The target is a recombinase family protein from an unclassified Lysobacter.

Target sequence: MSIINDALRIAIYCQSAQTDADYIAYQREGVRKVIDRCTSGEVEVEHYSDDGLDVDRDARPGFQRLLADAAGGTIDCIAVTGWNRLAASELGVQMLARFFRKHGVLVVECRLREGLVVRLAA

Starting nanobody, numbered sequentially along the chain: QVQLQESGGGLVQAGGSLRLSCAASGHDLEDYSMGWFRQAPGKEREFVGAINLEGGSTSYADSVKDRFTISRDNAKNTVYLEMNNLKPEDTAVYYCAASQFAGGLLFKQAIYAYWGQGTQVTVSS

Predicted starting complex, target first:
Amino acid sequence: MSIINDALRIAIYCQSAQTDADYIAYQREGVRKVIDRCTSGEVEVEHYSDDGLDVDRDARPGFQRLLADAAGGTIDCIAVTGWNRLAASELGVQMLARFFRKHGVLVVECRLREGLVVRLAA
Amino acid sequence: QVQLQESGGGLVQAGGSLRLSCAASGHDLEDYSMGWFRQAPGKEREFVGAINLEGGSTSYADSVKDRFTISRDNAKNTVYLEMNNLKPEDTAVYYCAASQFAGGLLFKQAIYAYWGQGTQVTVSS
Repeated sequence: MSIINDALRIAIYCQSAQTDADYIAYQREGVRKVIDRCTSGEVEVEHYSDDGLDVDRDARPGFQRLLADAAGGTIDCIAVTGWNRLAASELGVQMLARFFRKHGVLVVECRLREGLVVRLAA
Repeated sequence: QVQLQESGGGLVQAGGSLRLSCAASGHDLEDYSMGWFRQAPGKEREFVGAINLEGGSTSYADSVKDRFTISRDNAKNTVYLEMNNLKPEDTAVYYCAASQFAGGLLFKQAIYAYWGQGTQVTVSS
């Protein structure tokens, strides 16, 4: 509850089913641009990625670290280019949204041409 | 691109009331969550309260809960901070701010991209 812990802690998550470091960098840089435009003051960014790992068929170490950190209270907001980076189905999206809301974590979609989209699970 | 201007500040006796206004131009405020912050001399800027974009729910710092009320008039593109039972410790420059975010993070300053210039509120004992 300290004033010095008022920084916005953002996790940028990038994922590609095929190994493509340029595409991961494209996601990372694009998401960061949207976040910079939509925020001010102290923002702390941590990067998570799963390059060449499928959302529904592969174990994703970056995603697992993201879940652990979210549950551990070190993340305020997860920024992705879309929910499809996190879950492969609508049910999966709903379950993850409930999990993140339980832990006080907001998920935002940073649509690289449209900007920030906040979707709160019902 | 959103331009915010606070007004309504001034000098008031302890126990008195004031209503601050935050008028916006450039964009419709109904598309933004709105927050009020304040900064007393020698202190860091602190959260006062916010009204959420989605649903219009409000939240307040414990120090002002039950004394301050935030409301929104979308037709006038204005958000209000109604302050009652004012205390000397409420003396500060009050800022309004706008955010494209919604949800439970509106107490954090960093989530707000647009800020007004502030209006002074002085509460005398």

Nothing here was measured in a lab: every structure and every effect on binding is a computational prediction.

## Tyrosine to asparagine at 112

Is the Y112N mutant predicted to bind better than the starting design, worse, or the same? Much worse. Y112, in the nanobody's CDR3 loop, hydrogen-bonds through its backbone to the target's S40, and with asparagine there the model cannot place the nanobody reliably.

Asparagine has the same backbone atoms, so that bond alone does not explain the loss. Perhaps the tyrosine ring helps hold the loop in shape.

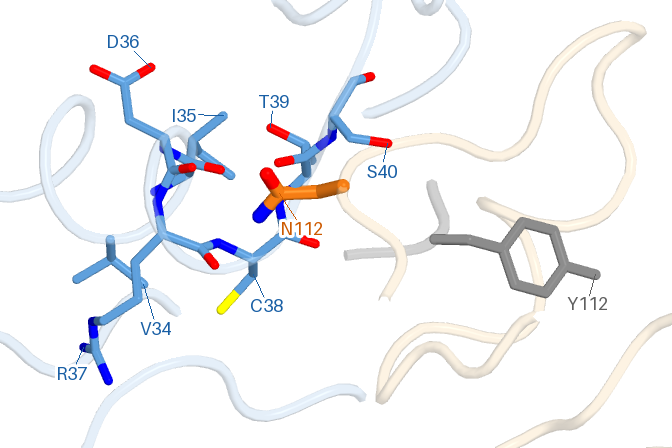
Y112N laid onto the earlier design's pose near target residues V34 to S40, with the old side chain in gray, the new one in orange and the target in blue. Each close-up shows one of several predicted models, with close polar atoms joined by dashes; the text goes by what most predictions agree on, which may be fewer bonds.

## Phenylalanine to leucine at 101

What would you expect F101L to do to binding? It is predicted to weaken it. In CDR3, F101 lies across a largely hydrophobic patch formed by the target's C38, T39, V108, L116 and V118. Leucine keeps V108 but trades the rest for L106 and L120, and the nanobody's K108 ends up near the target's R9, another positive charge.

The likely lesson is that greasiness is not enough, and that a broad, flat ring covers this patch better than a smaller branched chain.

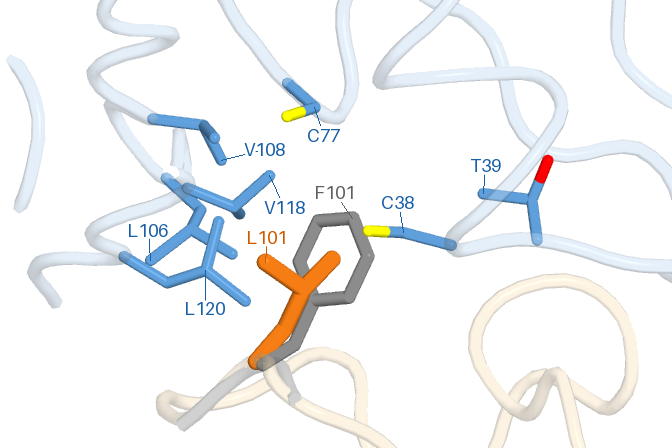
F101L with the target's C38, T39, C77, L106, V108, V118 and L120.

## Isoleucine to valine at 111

Should I111V go into an affinity-maturation round? Yes, it is predicted to boost binding. The isoleucine at this CDR3 position only grazes the target's L8 and C38, whereas valine rests properly against L8.

Valine is just as branched near the backbone but one carbon shorter, which may let the loop settle closer. This mutant becomes the running best.

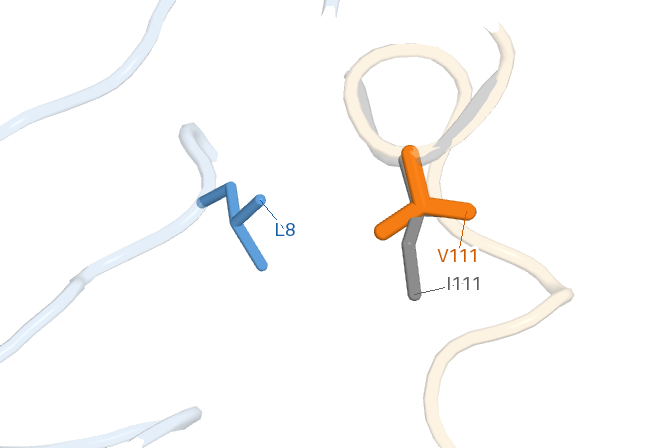
I111V beside the target's L8.

## Alanine to valine at 102

Does A102V compromise recognition of the target? No, predicted recognition is about the same. In the running best, A102 of CDR3 just brushes the target's L106 and V118. Valine makes fuller contact with V118, and the nanobody's framework residue W115 picks up a hydrogen bond to the target's S40.

Those additions bring no clear benefit, a reminder that more contact need not mean a better design. The alanine stays.

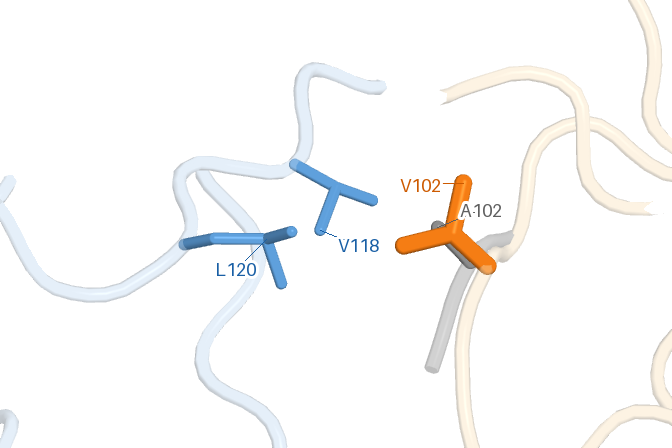
A102V with the target's V118 and L120.

## Tyrosine to leucine at 112

Is the target predicted to be bound less tightly after Y112L? Yes, far less tightly. The tyrosine's backbone bond to the target's S40 gives way to a complex with no dependable arrangement.

Neither polar asparagine nor hydrophobic leucine stands in for Y112. That suggests its size or aromatic shape matters, though the contacts do not show how.

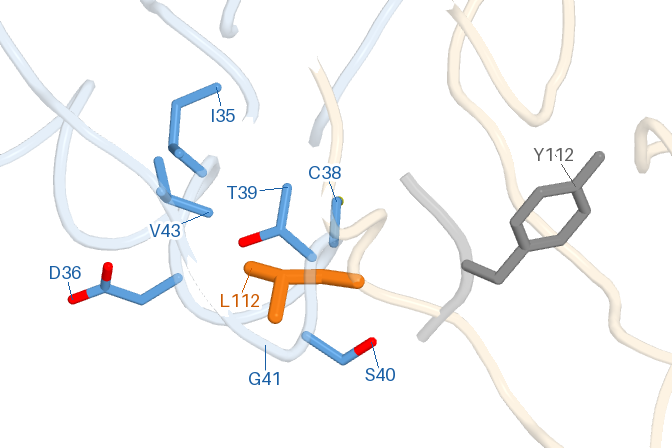
Y112L laid onto the earlier design's pose, near the target's I35, D36, C38 to G41 and V43.

## Glutamate to isoleucine at 54

Does the E54I mutant come out better than the running best, worse, or the same? Better, by prediction. E54, in CDR2, has no consistent contact with the target in the running best, while isoleucine leans on the target's L120. In CDR3, Q100 gains a hydrogen bond to the backbone of the target's E114, A102 settles against V118, and F101 lets go of C38.

This end of the target is rich in nonpolar side chains, which plausibly suit isoleucine better than a charge that prefers water. E54I joins I111V in the running best.

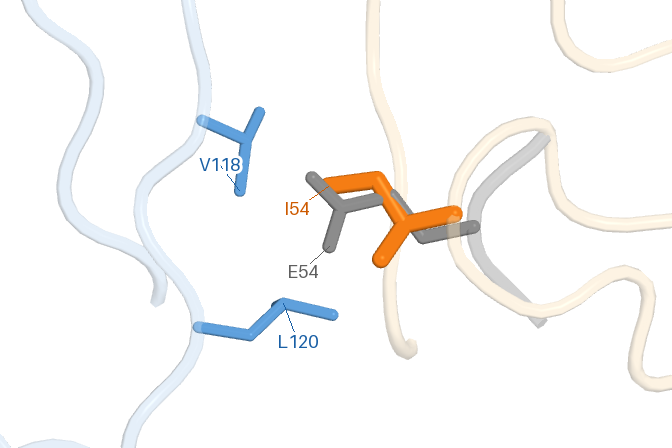
E54I with the target's V118 and L120.

## Alanine to lysine at 110

What, if anything, should A110K do to the strength of binding? Probably strengthen it, according to the model. A110 in CDR3 touches the target's L8 and forms a backbone-to-backbone hydrogen bond with S40. Lysine keeps both, and also lies along the target's E42 and hydrogen-bonds to its backbone.

A long, flexible chain with a polar tip seems to reach a partner that alanine cannot. The acidic neighbor may also welcome the positive charge, although no salt bridge to it appears. The gain comes even though the nanobody's I54 loses the target's L120 and its K108 loses a salt bridge to D76. A110K is carried forward.

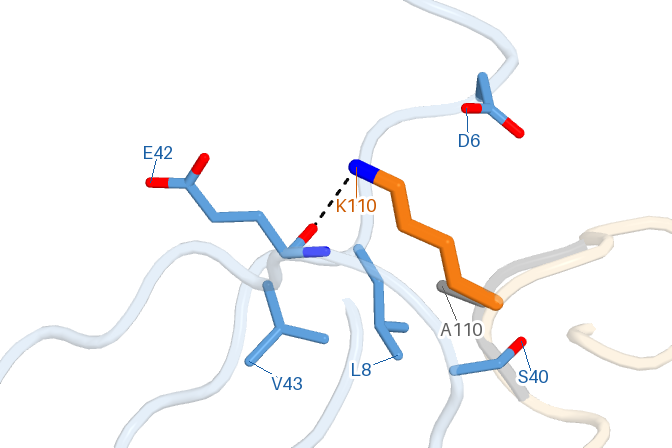
A110K with the target's D6, L8, S40, E42 and V43.

## Lysine to tryptophan at 110

Does K110W belong in an affinity-maturation round? No, it is predicted to undermine binding severely. Lysine engages the target's L8, S40 and E42, but with tryptophan the model finds no convincing fit.

Since both alanine and lysine are accommodated, the trouble is probably the wide, rigid ring, which could crowd the backbone pairing with S40.

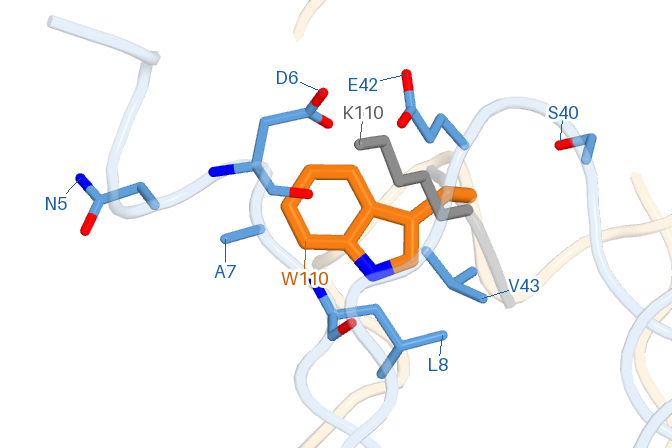
K110W laid onto the earlier design's pose, near the target's N5 to L8, S40, E42 and V43.

## Lysine to threonine at 108

Does K108T compromise recognition? Yes, predicted recognition suffers badly. In the running best, K108 of CDR3 lies against the target's A7 and hydrogen-bonds to the backbone of N5 and A7. The threonine mutant has no trustworthy docking position.

Threonine can form hydrogen bonds too, but it is uncharged and probably too short to reach those backbone groups.

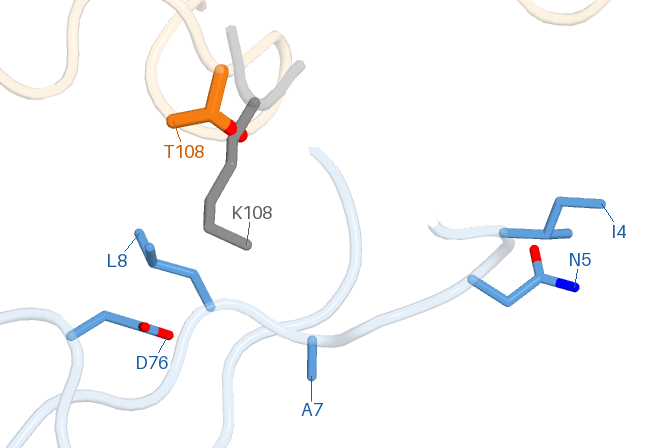
K108T with the target's I4, N5, A7, L8 and D76.

## Leucine to isoleucine at 105

Will the modelled grip on the target loosen after L105I? No, it stays about equally tight. L105 in CDR3 sits against the target's D76 and L106. Isoleucine keeps both and adds L8, while the nanobody's K108 regains its contact and salt bridge with D76.

The position seems to accept either shape of a medium hydrophobic side chain. With no clear advantage to the change, the running best keeps leucine.

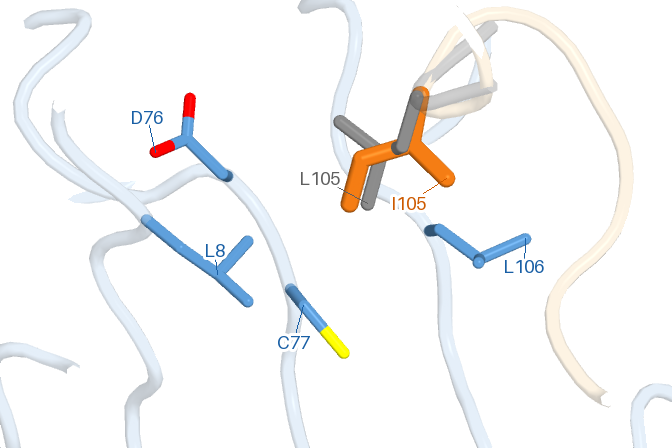
L105I with the target's L8, D76, C77 and L106.

## Leucine to asparagine at 105

Is L105N better than the running best, worse, or the same for predicted binding? Far worse. Where leucine nestles against the target's D76 and L106, asparagine leaves the nanobody's placement uncertain.

Asparagine is roughly leucine's size but polar. Taken with the tolerated isoleucine, this suggests that the position needs a nonpolar surface facing the target's L106.

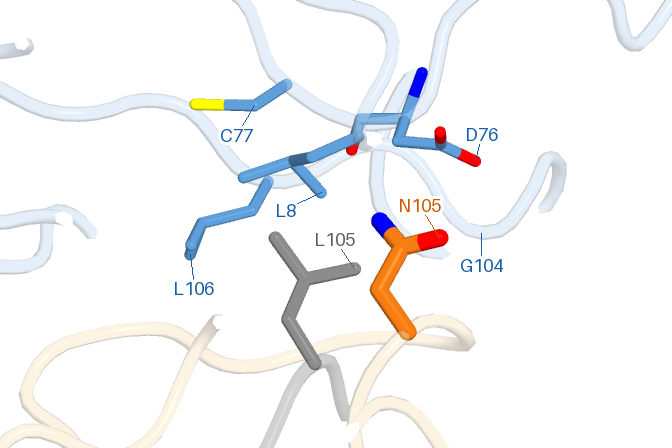
L105N with the target's L8, D76, C77, G104 and L106.

## Lysine to tyrosine at 108

How would you expect K108Y to affect binding? It is predicted to weaken it greatly. Tyrosine gives up lysine's bonds to the backbone of the target's N5 and A7, and instead touches L8 and D76, hydrogen-bonding to the latter. The nanobody's F101 and L105 gain contacts with the target's C38 and C77 respectively, but its Q100 loses the bond to E114 and its K110 comes away from L8.

The new contacts evidently do not make up for the old. As with threonine, the missing feature may be a charged tip on a long, flexible chain.

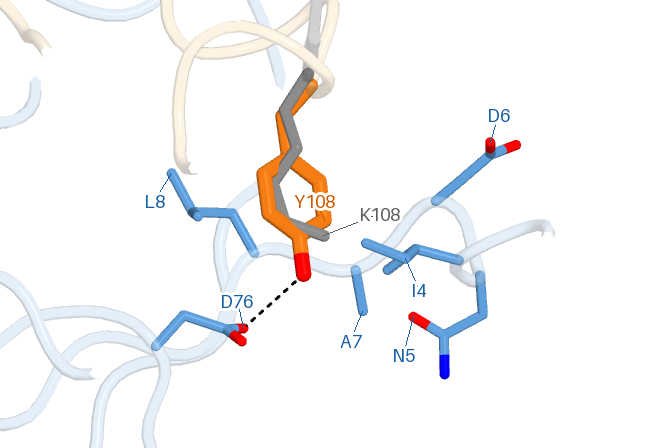
K108Y with the target's I4 to L8 and D76.

## Phenylalanine to tyrosine at 101

Is F101Y worth taking into affinity maturation? No, the prediction is a large loss of binding. In the running best, F101 rests on the target's T39, V108 and L116, and tyrosine yields no credible complex.

The only difference is a hydroxyl group, which may be crowded or left without a hydrogen-bond partner in this mostly nonpolar patch. Together with the leucine result, it points to a site that wants a plain aromatic ring.

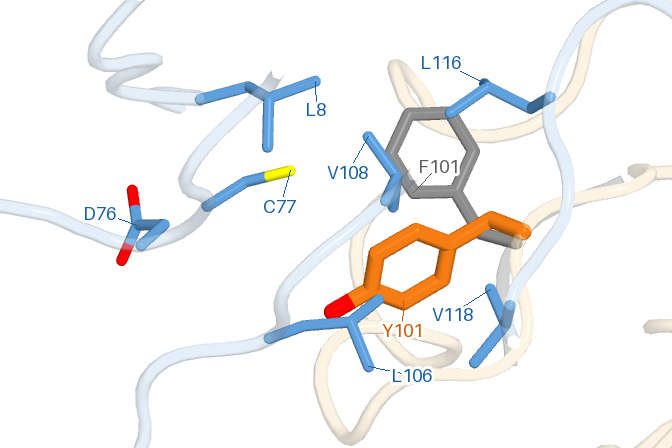
F101Y laid onto the earlier design's pose, near the target's L8, D76, C77, L106, V108, L116 and V118.

## Lysine to tryptophan at 108

Does K108W impair recognition of the target? Yes, heavily, in the model. Lysine's hold on the target's N5 and A7 is replaced by a complex too uncertain to read contacts from.

Short threonine and two large aromatics all fare poorly here, so size alone is an unlikely explanation. None offers lysine's combination of reach, flexibility and positive charge.

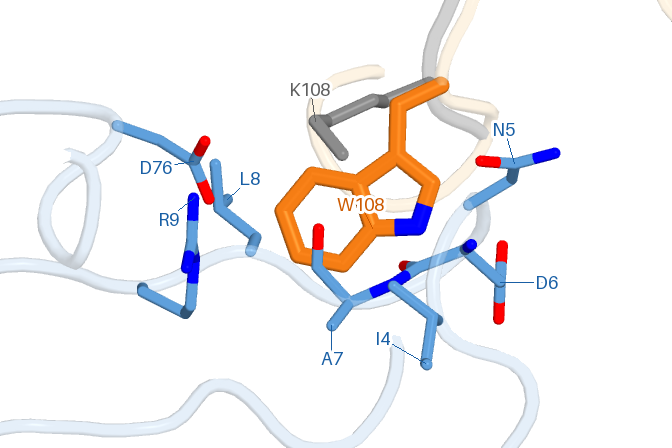
K108W laid onto the earlier design's pose, near the target's I4 to R9 and D76.

## Valine to glycine at 111

Is the target expected to be held less tightly after V111G? Yes, much less. Valine leans on the target's L8, and without that side chain the model no longer settles on a binding position.

Glycine removes the hydrophobic contact and makes the loop more flexible, and either could be responsible. Trimming isoleucine to valine helps, but some side chain seems necessary.

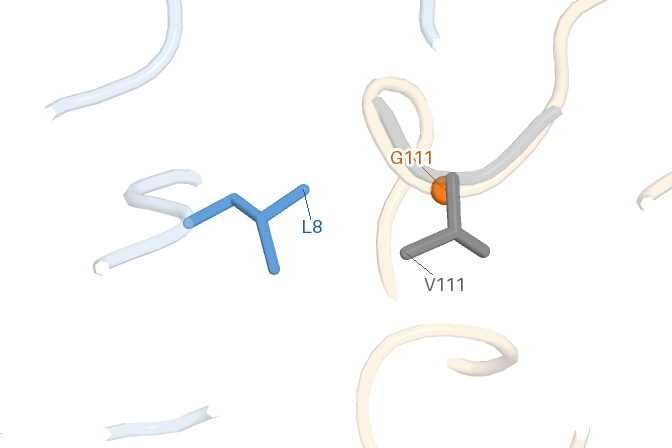
V111G laid onto the earlier design's pose, beside the target's L8.

## What this target wants

The best design overall carries E54I, A110K and I111V, and is predicted to bind far better than the starting nanobody, with a confidently modelled interface.

Its sequence: QVQLQESGGGLVQAGGSLRLSCAASGHDLEDYSMGWFRQAPGKEREFVGAINLIGGSTSYADSVKDRFTISRDNAKNTVYLEMNNLKPEDTAVYYCAASQFAGGLLFKQKVYAYWGQGTQVTVSS

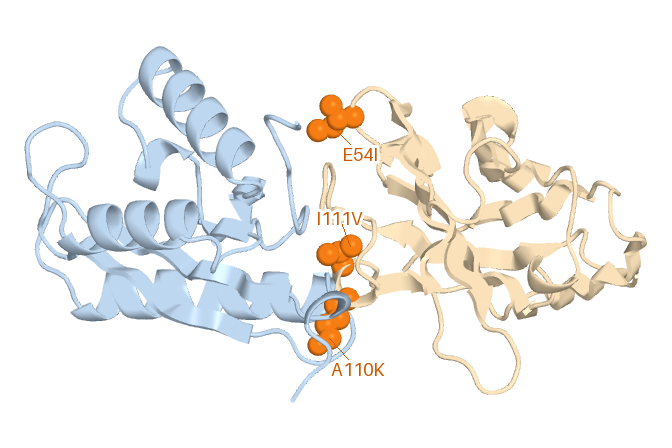
The whole final complex, with the target in pale blue, the nanobody in pale orange and the side chains that differ from the start as orange spheres.

The predictions favor an interface carried mainly by CDR3, with well-fitted hydrophobic side chains. That means phenylalanine at 101 against the target's T39, V108 and L116, leucine or isoleucine at 105 against D76 and L106, and valine at 111 against L8. Alanine is enough at 102. In CDR2, isoleucine is preferred to glutamate at 54, where it finally rests on the target's V118 and A121.

They also favor long, flexible lysines that reach the target's backbone, with K108 bonding to N5 and A7 and K110 to E42. The nanobody's own backbone at 109, 110 and 112 hydrogen-bonds to the target's S40, and tyrosine is the best of the residues tried at 112.

The substitutions to avoid, by these predictions, are leucine or tyrosine at 101, polar asparagine at 105, threonine or bulky aromatics at 108, tryptophan at 110, glycine at 111, and asparagine or leucine in place of the ring at 112.